Side-chain edits to a minibinder against a Cellulomonas PIN domain-containing protein

A phenylalanine that directly follows two prolines is the most distinctive residue of the binding site on this target, a PIN domain-containing protein from Cellulomonas. The rest of the largely helical site combines leucines and small side chains with several arginines and an aspartate. All structures and effects reported here came from computational prediction rather than measurement, and real binding may differ.

Target sequence, which may be one domain of the protein: MSAPSSGPWPRPPGDGGVLPQPRPAGDDVGQPPAVPRPVTRVYADGSALSRYLVGAPCRAQWLAWTAEHESRLVTTPLGLTELRRVAQPRGIDATGVAHDVEERLEVIRFSDQTLKAATKVSGVLPPFVALHIGAALAHPDVSSVATYDVQLAQVSALHGLTVVSPGWPSSWWEREG

Starting sequence of the 71-residue minibinder: QLQEQFRELARQAARRLRAGGVSPSIIRFVAAFANRMLERAASSFGGTLTEDDIELFVVLVDDVLRRRRRR

The two are predicted to dock like this:
């Protein structure tokens, strides 16, 4: 799976991309003021989600990270489809893992704002990378992108998102070009 | 072969989006997205259009239509 990746075009309302009033995290953002803090989310593409699969490189490091952070993960139908495509030729146990992941992760839909964001970044990016970053940028609570795709990592970092790639060196995307 | 099939699929997607009441700006985005897929496949060294790429495009179109339909 040499992941071509994809990107964005958001538009209002309701998605929070350029809106001054994002939706609450759906979670614990917005109220009450004294105690809770916003839960930041991590957008995962299929290259990251594939690390759940037996035999995947960095699986041990991915699972150790998700033991603490899985509740923060969000993805799109694109990321889930990428995961399923990697899992399918590996047989019924792998497709079972992919199904379980789909059941427990929050899925962001491709809003108008996502698609608009994708257009703004899409000039040099592969189309599917632009969709991934568009979804991440349109979601008001996403602060990080989990990926092992160099182009998604590079564009995420350019937009100030933290890149998460358990098992790979810090700033690995800067050396890859 | 796959490029011919994909061009036809992209035209069909545009018709589906129009029939689903999707705004013209989103339809233009999806059409431009499909064109970029074709352009990169034609110009990329070793980067041919794959069945995986086409399936992912269908996922995009289906998700856009899901938003426009009432549940």
């Amino acid at each position: 799976m040499s992941a071509p990746s994809s990107g964005p075009w958001p538009r209002p309302p309701g998605d929070g991309g350029v809106l001054p009033q994002p939706r609450p995290a759906g979670d614990d953002v917005g109220q009450p003021p004294a105690v809770p803090r916003p839960v930041t989310r991590v957008y995962a593409d299929g290259s990251a989600l594939s690390r759940y699969l037996v035999g995947a490189p960095c699986r041990a490091q991915w699972l150790a990270w998700t033991a603490e952070h899985e509740s923060r993960l969000v993805t799109t139908p694109l990321g889930l489809t990428e995961l399923r495509r990697v899992a399918q030729p590996r047989g019924i146990d792998a497709t079972g893992v992919a199904h379980d992941v789909e059941e427990r992760l929050e899925v962001i839909r491709f809003s108008d704002q996502t698609l608009k964001a994708a257009t703004k970044v899409s000039g040099v990016l592969p189309p599917f990378v632009a969709l991934h970053i568009g979804a991440a940028l349109a979601h008001p609570d996403v602060s990080s992108v989990a990926t092992y795709d160099v182009q998604l990592a590079q564009v995420s970092a350019l937009h100030g998102l933290t890149v998460v790639s358990p098992g790979w060196p810090s700033s690995w995307w800067e050396r890859e070009g | 072969q796959l490029q011919e099939q994909f061009r036809e699929l992209a035209r069909q997607a545009a018709r589906r989006l129009r029939a689903g009441g999707v705004s013209p700006s989103i339809i233009r985005f999806v059409a431009a997205f499909a064109n970029r897929m074709l352009e990169r496949a034609a110009s990329s060294f070793g980067g041919t259009l794959t069945e995986d790429d086409i399936e992912l495009f269908v996922v995009l179109v289906d998700d856009v239509l899901r938003r426009r339909r009432r549940r």

The starting binder met the target through its second and third helices. On helix 2, Ile26, Phe29, Phe33 and Met37 covered a mostly nonpolar surface that included target Leu115, Pro127, Phe128 and Leu131. On helix 3, Leu56, Val59 and Leu60 lay across target Pro77, Leu78, Thr81 and Phe110. Binder Asp52 and Glu55 formed salt bridges with target Arg85, as did binder Asp63 with target Arg109. Each variant was made from, and compared with, the best binder up to that point, called the working design.

1. The edit p.Arg40Glu, in helix 2, was predicted to strengthen binding. The arginine had rested against target Pro126 and Pro127, whereas the glutamate touched only Pro127 and formed no salt bridge, so the contacts did not explain the gain. One possibility is that removing a positive charge suited an arginine-rich binder approaching a site with arginines of its own. The edit was carried into the working design.

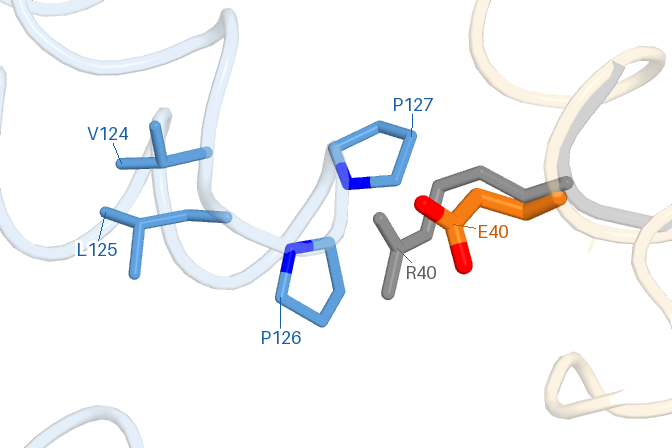
The p.Arg40Glu edit, with the old side chain in gray, the new one in orange, and target Val124, Leu125, Pro126 and Pro127 in blue. The close-ups each come from a single predicted structure, whose polar contacts are dashed; some don't hold up in repeat predictions, and the text doesn't count them.

2. A variant combining p.Arg36Ser in helix 2 with p.Glu55Ser, p.Leu60Trp and p.Arg67Glu in helix 3 had greatly reduced predicted binding. Binder Ser36 reached target Phe128 but lacked the arginine's hydrogen bond to the backbone of target Ser122, and binder Ser55 lost contact with target Thr81. Binder Trp60 added target Leu115 to the leucine's partners, Phe110 and Leu131. At binder position 67, a hydrogen bond to the target Phe110 backbone and a salt bridge with target Asp112 disappeared, and the binder as a whole shifted. Lost polar bonds, a bulky indole or an acid near Asp112 could each have contributed, but their effects could not be separated. None of the edits was kept.

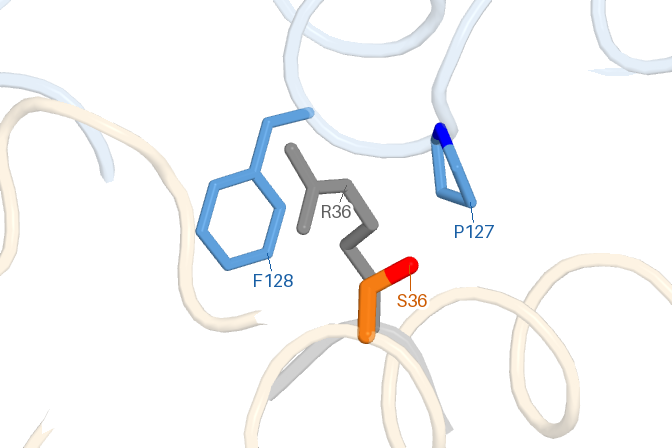
The p.Arg36Ser edit beside target Pro127 and Phe128, with the old binder superimposed on the new pose.

3. With p.Asp63Tyr, in helix 3, predicted binding was reduced. The aspartate had paired with target Arg109 and hydrogen-bonded to the backbone of target Phe110. The tyrosine made neither bond. In a different binding arrangement, it lay against target Phe110, Ser111 and Leu115 and hydrogen-bonded to target Asp112. A short carboxylate probably suited this target loop because it could serve both a positive side chain and the backbone next to it. Binder Asp63 was retained.

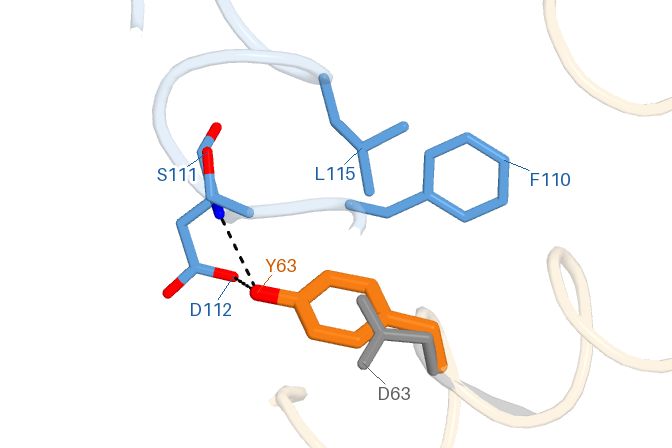
The p.Asp63Tyr edit with target Phe110, Ser111, Asp112 and Leu115, the old binder being overlaid on the new pose.

4. The helix 2 edit p.Phe33Trp was predicted to weaken binding sharply. Tryptophan kept the phenylalanine's contacts with target Pro127, Phe128 and Leu131 and also reached target Leu78. The binder moved, gaining a salt bridge from its Asp52 to target Arg84 but losing, among other contacts, the hydrogen bond from its Arg36 to target Ser122. These exchanges did not clearly account for so large a loss, although the larger ring may have fitted poorly among the nonpolar side chains. The edit was discarded.

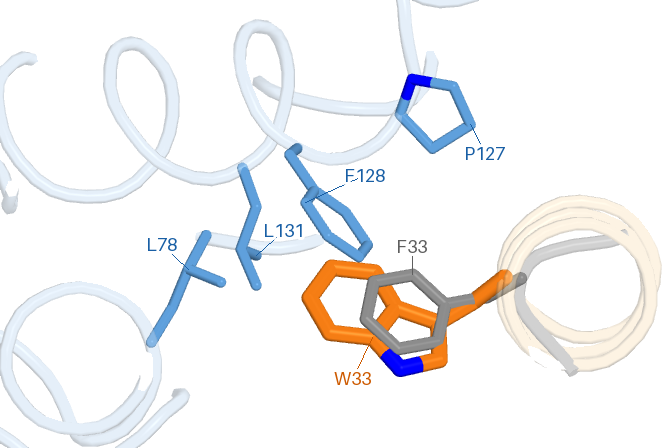
The p.Phe33Trp edit among target Leu78, Pro127, Phe128 and Leu131, with the old binder aligned to the new pose.

5. After p.Arg67Ile, near the end of helix 3, predicted binding was greatly improved. Isoleucine gave up the arginine's salt bridge with target Asp112 and its hydrogen bond to the target Phe110 backbone, and simply rested against target Ser111 and Asp112. The binder shifted, bringing its Phe29 onto target Ser122 and Pro127 and its Arg36 onto target Phe128. Binder Phe29 had gained those same contacts in variants 2 and 4, so they were not a sufficient explanation. A compact nonpolar side chain may have settled against the target at less cost than a long, flexible, charged one. The edit joined p.Arg40Glu in the working design.

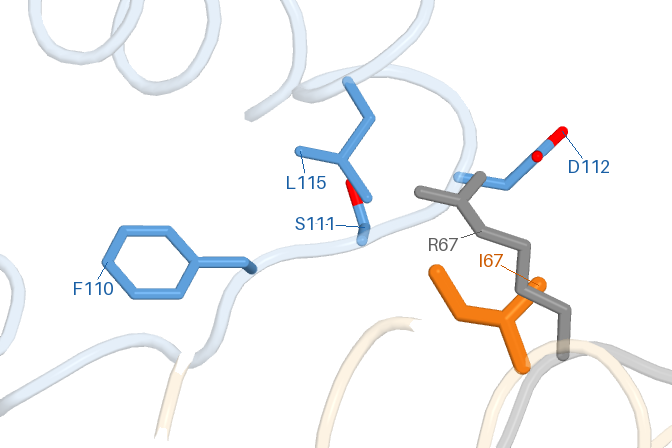
The p.Arg67Ile edit near target Phe110, Ser111, Asp112 and Leu115, with the old binder superimposed on the new pose.

6. The edit p.Glu39Lys, in helix 2, left predicted binding essentially unchanged. Neither side chain made a lasting contact with the target, which probably explained why reversing the charge mattered little. The result also suggested that the gain at neighboring position 40 had not been a matter of net charge alone. The working design kept Glu39.

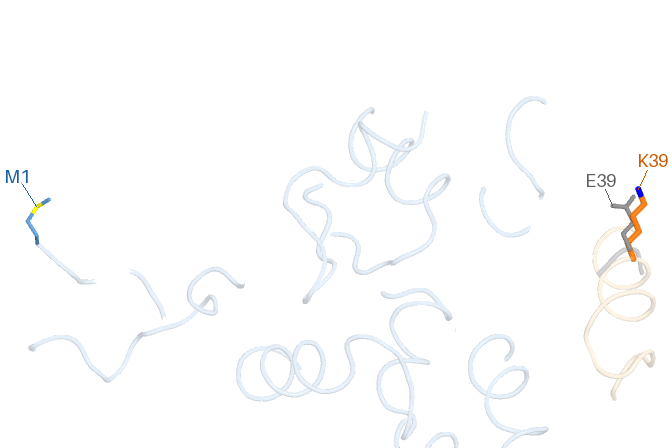
The p.Glu39Lys edit, shown with target Met1.

7. Introducing p.Leu60Ser into helix 3 was predicted to weaken binding severely. The leucine had been in contact with target Phe110. The serine variant could not be placed reliably on the target, so its contacts could not be read. A small hydroxyl side chain presumably failed to supply the hydrophobic cover that leucine gave the aromatic residue. Binder Leu60 stayed.

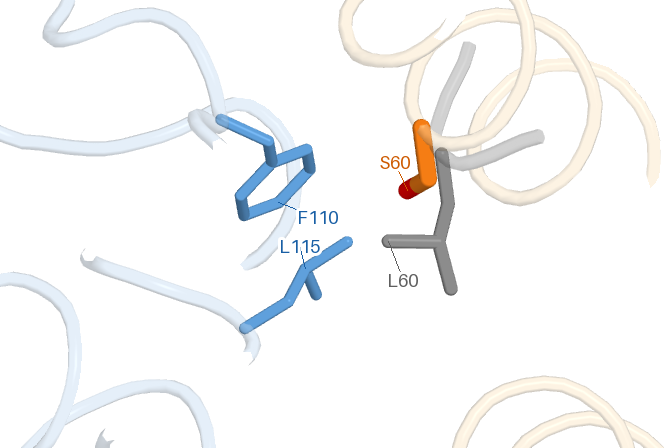
The p.Leu60Ser edit with target Phe110 and Leu115.

8. With p.Glu40Asp, in helix 2, predicted binding was about the same. In the working design the glutamate now lay against target Phe128, which the shorter aspartate only grazed. Both acids thus served similarly at a position where arginine had done less well, suggesting that local charge mattered more than reach. The edit was not adopted.

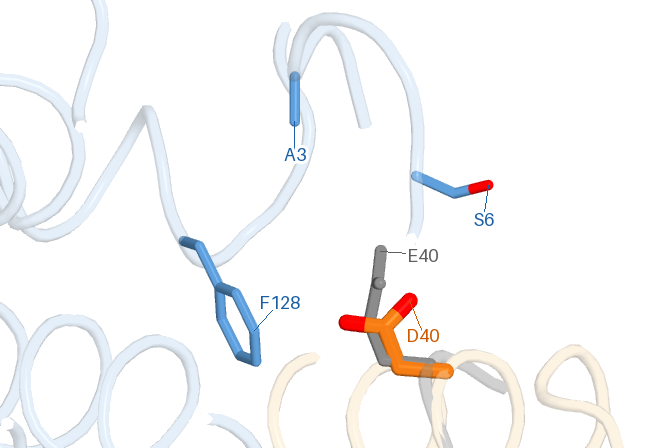
The p.Glu40Asp edit with target Ala3, Ser6 and Phe128.

9. Together, p.Ser25Ala, p.Arg36Gln and p.Met37Ile in helix 2 and p.Val59Thr in helix 3 were predicted to strengthen binding. Binder Gln36 preserved the arginine's contacts with target Pro127 and Phe128 and added a hydrogen bond to the Phe128 backbone, an interaction well suited to a neutral amide. The other binder positions kept their partners: Ala25 brushed target Thr119, Ile37 met target Phe128, and Thr59 met target Pro77. The new hydrogen bond was a plausible contributor, as was alanine's preference for helices, but no edit was tested alone. All four entered the working design.

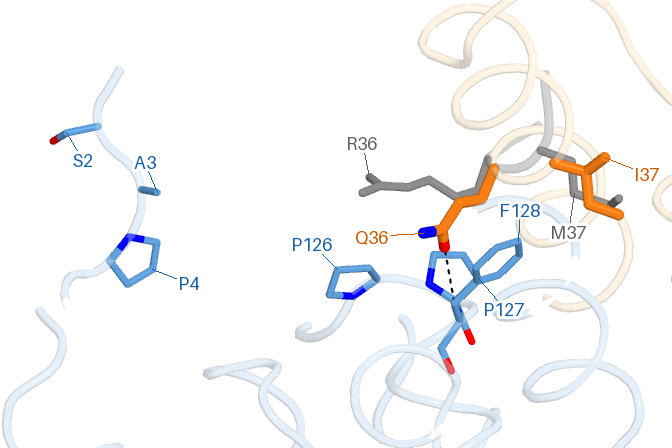
The p.Arg36Gln and p.Met37Ile edits with target Ser2, Ala3, Pro4, Pro126, Pro127 and Phe128.

10. The helix 3 edit p.Leu56Gln reduced predicted binding. Leucine had fitted against target Pro77, Leu78 and Thr81, while glutamine no longer touched Pro77. The amide was probably a poor match for this largely nonpolar patch, where it would shed water without gaining a hydrogen bond to the target. The working design retained Leu56.

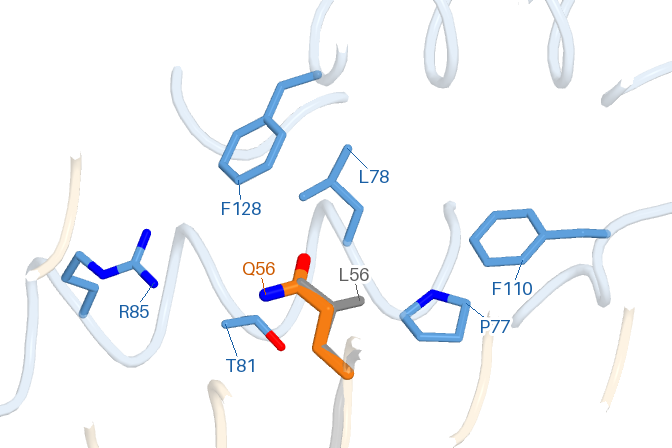
The p.Leu56Gln edit with target Pro77, Leu78, Thr81, Arg85, Phe110 and Phe128.

11. For p.Val64Thr, also in helix 3, predicted binding was effectively unchanged. Both side chains touched target Leu115. Threonine has nearly the same branched shape as valine, and this apparently preserved the contact despite the added hydroxyl. The edit was not carried forward.

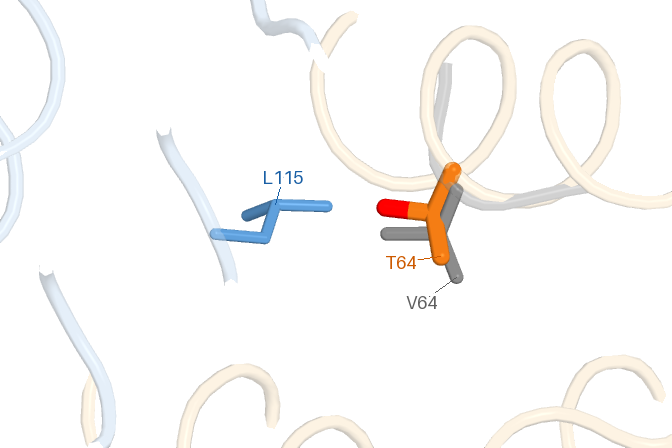
The p.Val64Thr edit beside target Leu115.

12. The edit p.Arg66Ala, late in helix 3, made no appreciable difference to predicted binding. The binder arginine had been close to the like charge of target Arg109, and alanine had no persistent target contact. Any repulsion that was relieved seemed to be small, perhaps because binder Asp63 already offset the target's charge. The working design remained as it was.

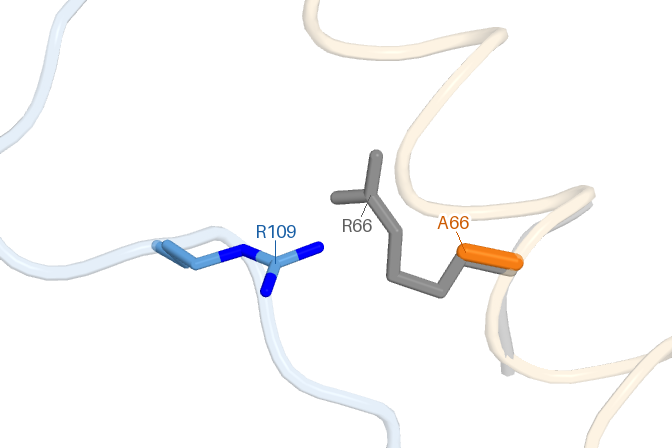
The p.Arg66Ala edit, shown with target Arg109.

13. With p.Phe33His, in helix 2, predicted binding was greatly reduced. Phenylalanine had sat among target Leu78, Pro127, Phe128 and Leu131, whereas no dependable arrangement of the complex emerged with histidine. The smaller, more polar ring probably suited this hydrophobic cluster poorly. Taken with the tryptophan variant, the result implied that aromatic character was not enough, and that phenylalanine's size and nonpolar surface mattered. The edit was rejected.

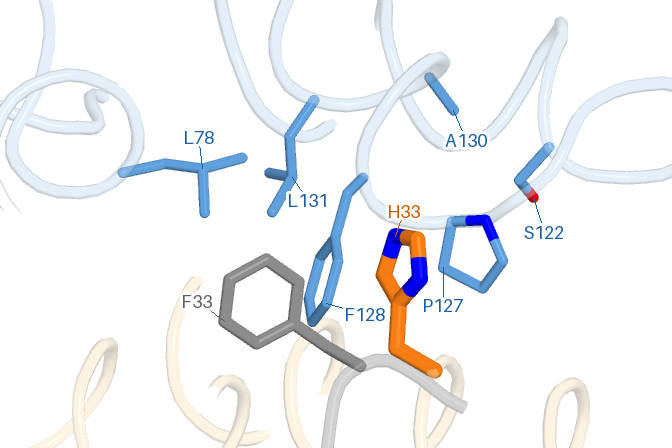
The p.Phe33His edit with target Leu78, Ser122, Pro127, Phe128, Ala130 and Leu131.

14. In the loop between helices 2 and 3, p.Phe45Pro left predicted binding about level. The phenylalanine had touched target Pro89, and the proline made no stable contact in its place. Unlike binder Phe33, this aromatic residue appeared to contribute little. The edit was not kept.

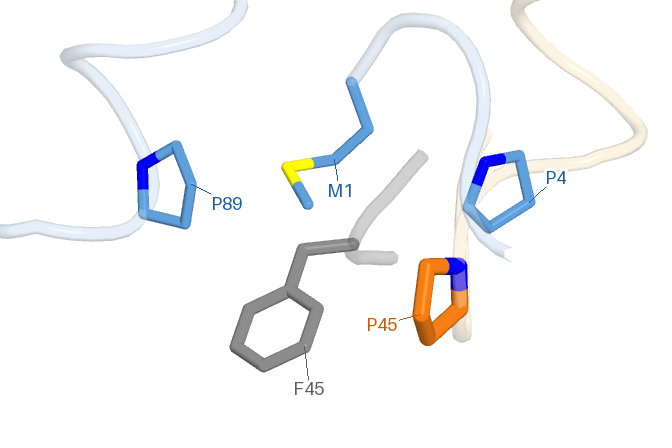
The p.Phe45Pro edit with target Met1, Pro4 and Pro89.

15. The edit p.Leu49Val, in the same loop, was predicted neither to strengthen nor to weaken binding noticeably. Neither residue consistently reached the target. Elsewhere, binder Arg71 gained a salt bridge with target Asp112 while approaching the like charge of target Lys116, and binder Asp52 lost its packing against target Arg84. These changes may have been minor or may have cancelled out. Binder Leu49 was left in place.

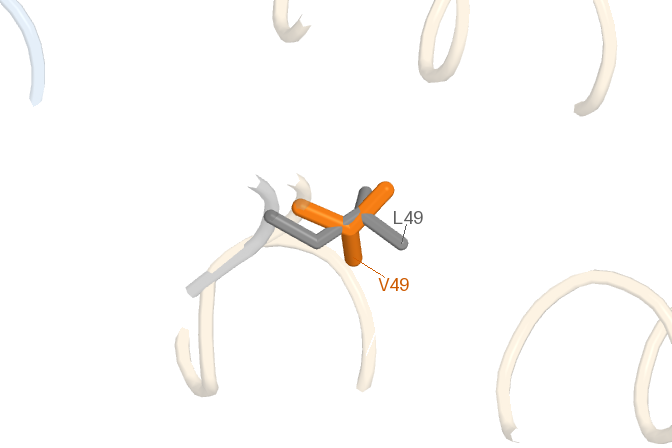
The p.Leu49Val edit, with no target residue near enough to be drawn.

16. A variant carrying p.Arg7Glu in helix 1, p.Phe45Glu in the loop, and p.Ile54Leu and p.Leu56Asn in helix 3 was predicted to weaken binding. Binder positions 7 and 54 had no sustained target contact before or after, and binder Glu45 only skimmed target Pro89. Binder Asn56 kept target Thr81 but lost target Pro77 and Leu78. That loss resembled the effect of glutamine at the same position, although the other edits could not be excluded as causes. The variant was set aside.

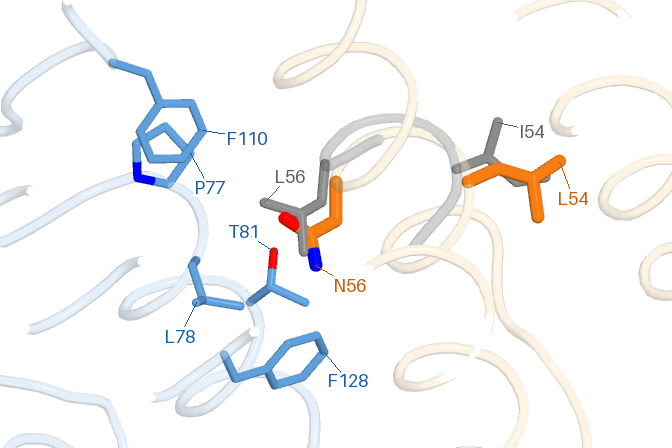
The p.Leu56Asn and p.Ile54Leu edits with target Pro77, Leu78, Thr81, Phe110 and Phe128.

The best design overall was variant 9, which carried p.Ser25Ala, p.Arg36Gln, p.Met37Ile, p.Arg40Glu, p.Val59Thr and p.Arg67Ile. Its predicted binding was greatly improved over that of the starting binder, and its interface was modelled with confidence.

Final sequence: QLQEQFRELARQAARRLRAGGVSPAIIRFVAAFANQILEEAASSFGGTLTEDDIELFVTLVDDVLRIRRRR

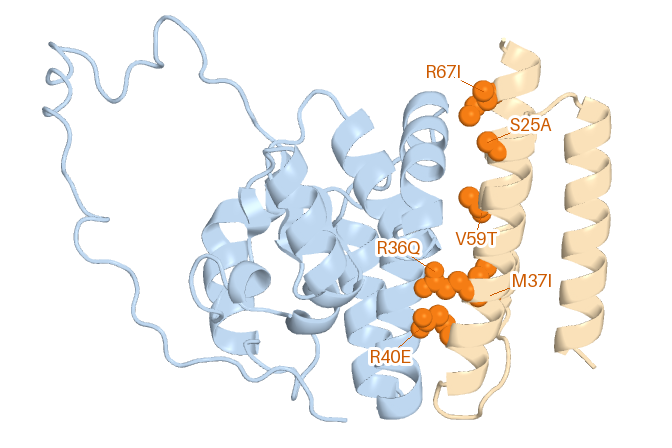
The whole final complex, with the target in pale blue, the binder in pale orange and the side chains that differ from the start as orange spheres.

The predictions favored a closely fitted hydrophobic center. It consisted of binder Phe33 among target Leu78, Pro127, Phe128 and Leu131, binder Leu56 on target Pro77, Leu78 and Thr81, and binder Leu60 on target Phe110. Binder Phe29 extended this surface toward target Ala118 and Thr119, and binder Asp52 and Asp53 paired with target Arg84 and Arg85, although these three binder positions were never edited.

Around that center, the predictions favored aspartate at binder position 63 for target Arg109 and the Phe110 backbone, isoleucine over arginine at 67, and an acid over arginine at 40. Binder Gln36, bonded to the target Phe128 backbone, was favored as part of a set with Ala25, Ile37 and Thr59. The single edits at binder positions 39, 45, 49, 64 and 66 made little predicted difference. The changes to avoid were a larger or more polar ring at binder position 33, polar replacements for the leucines at 56 and 60, and a bulky neutral ring in place of the aspartate at 63.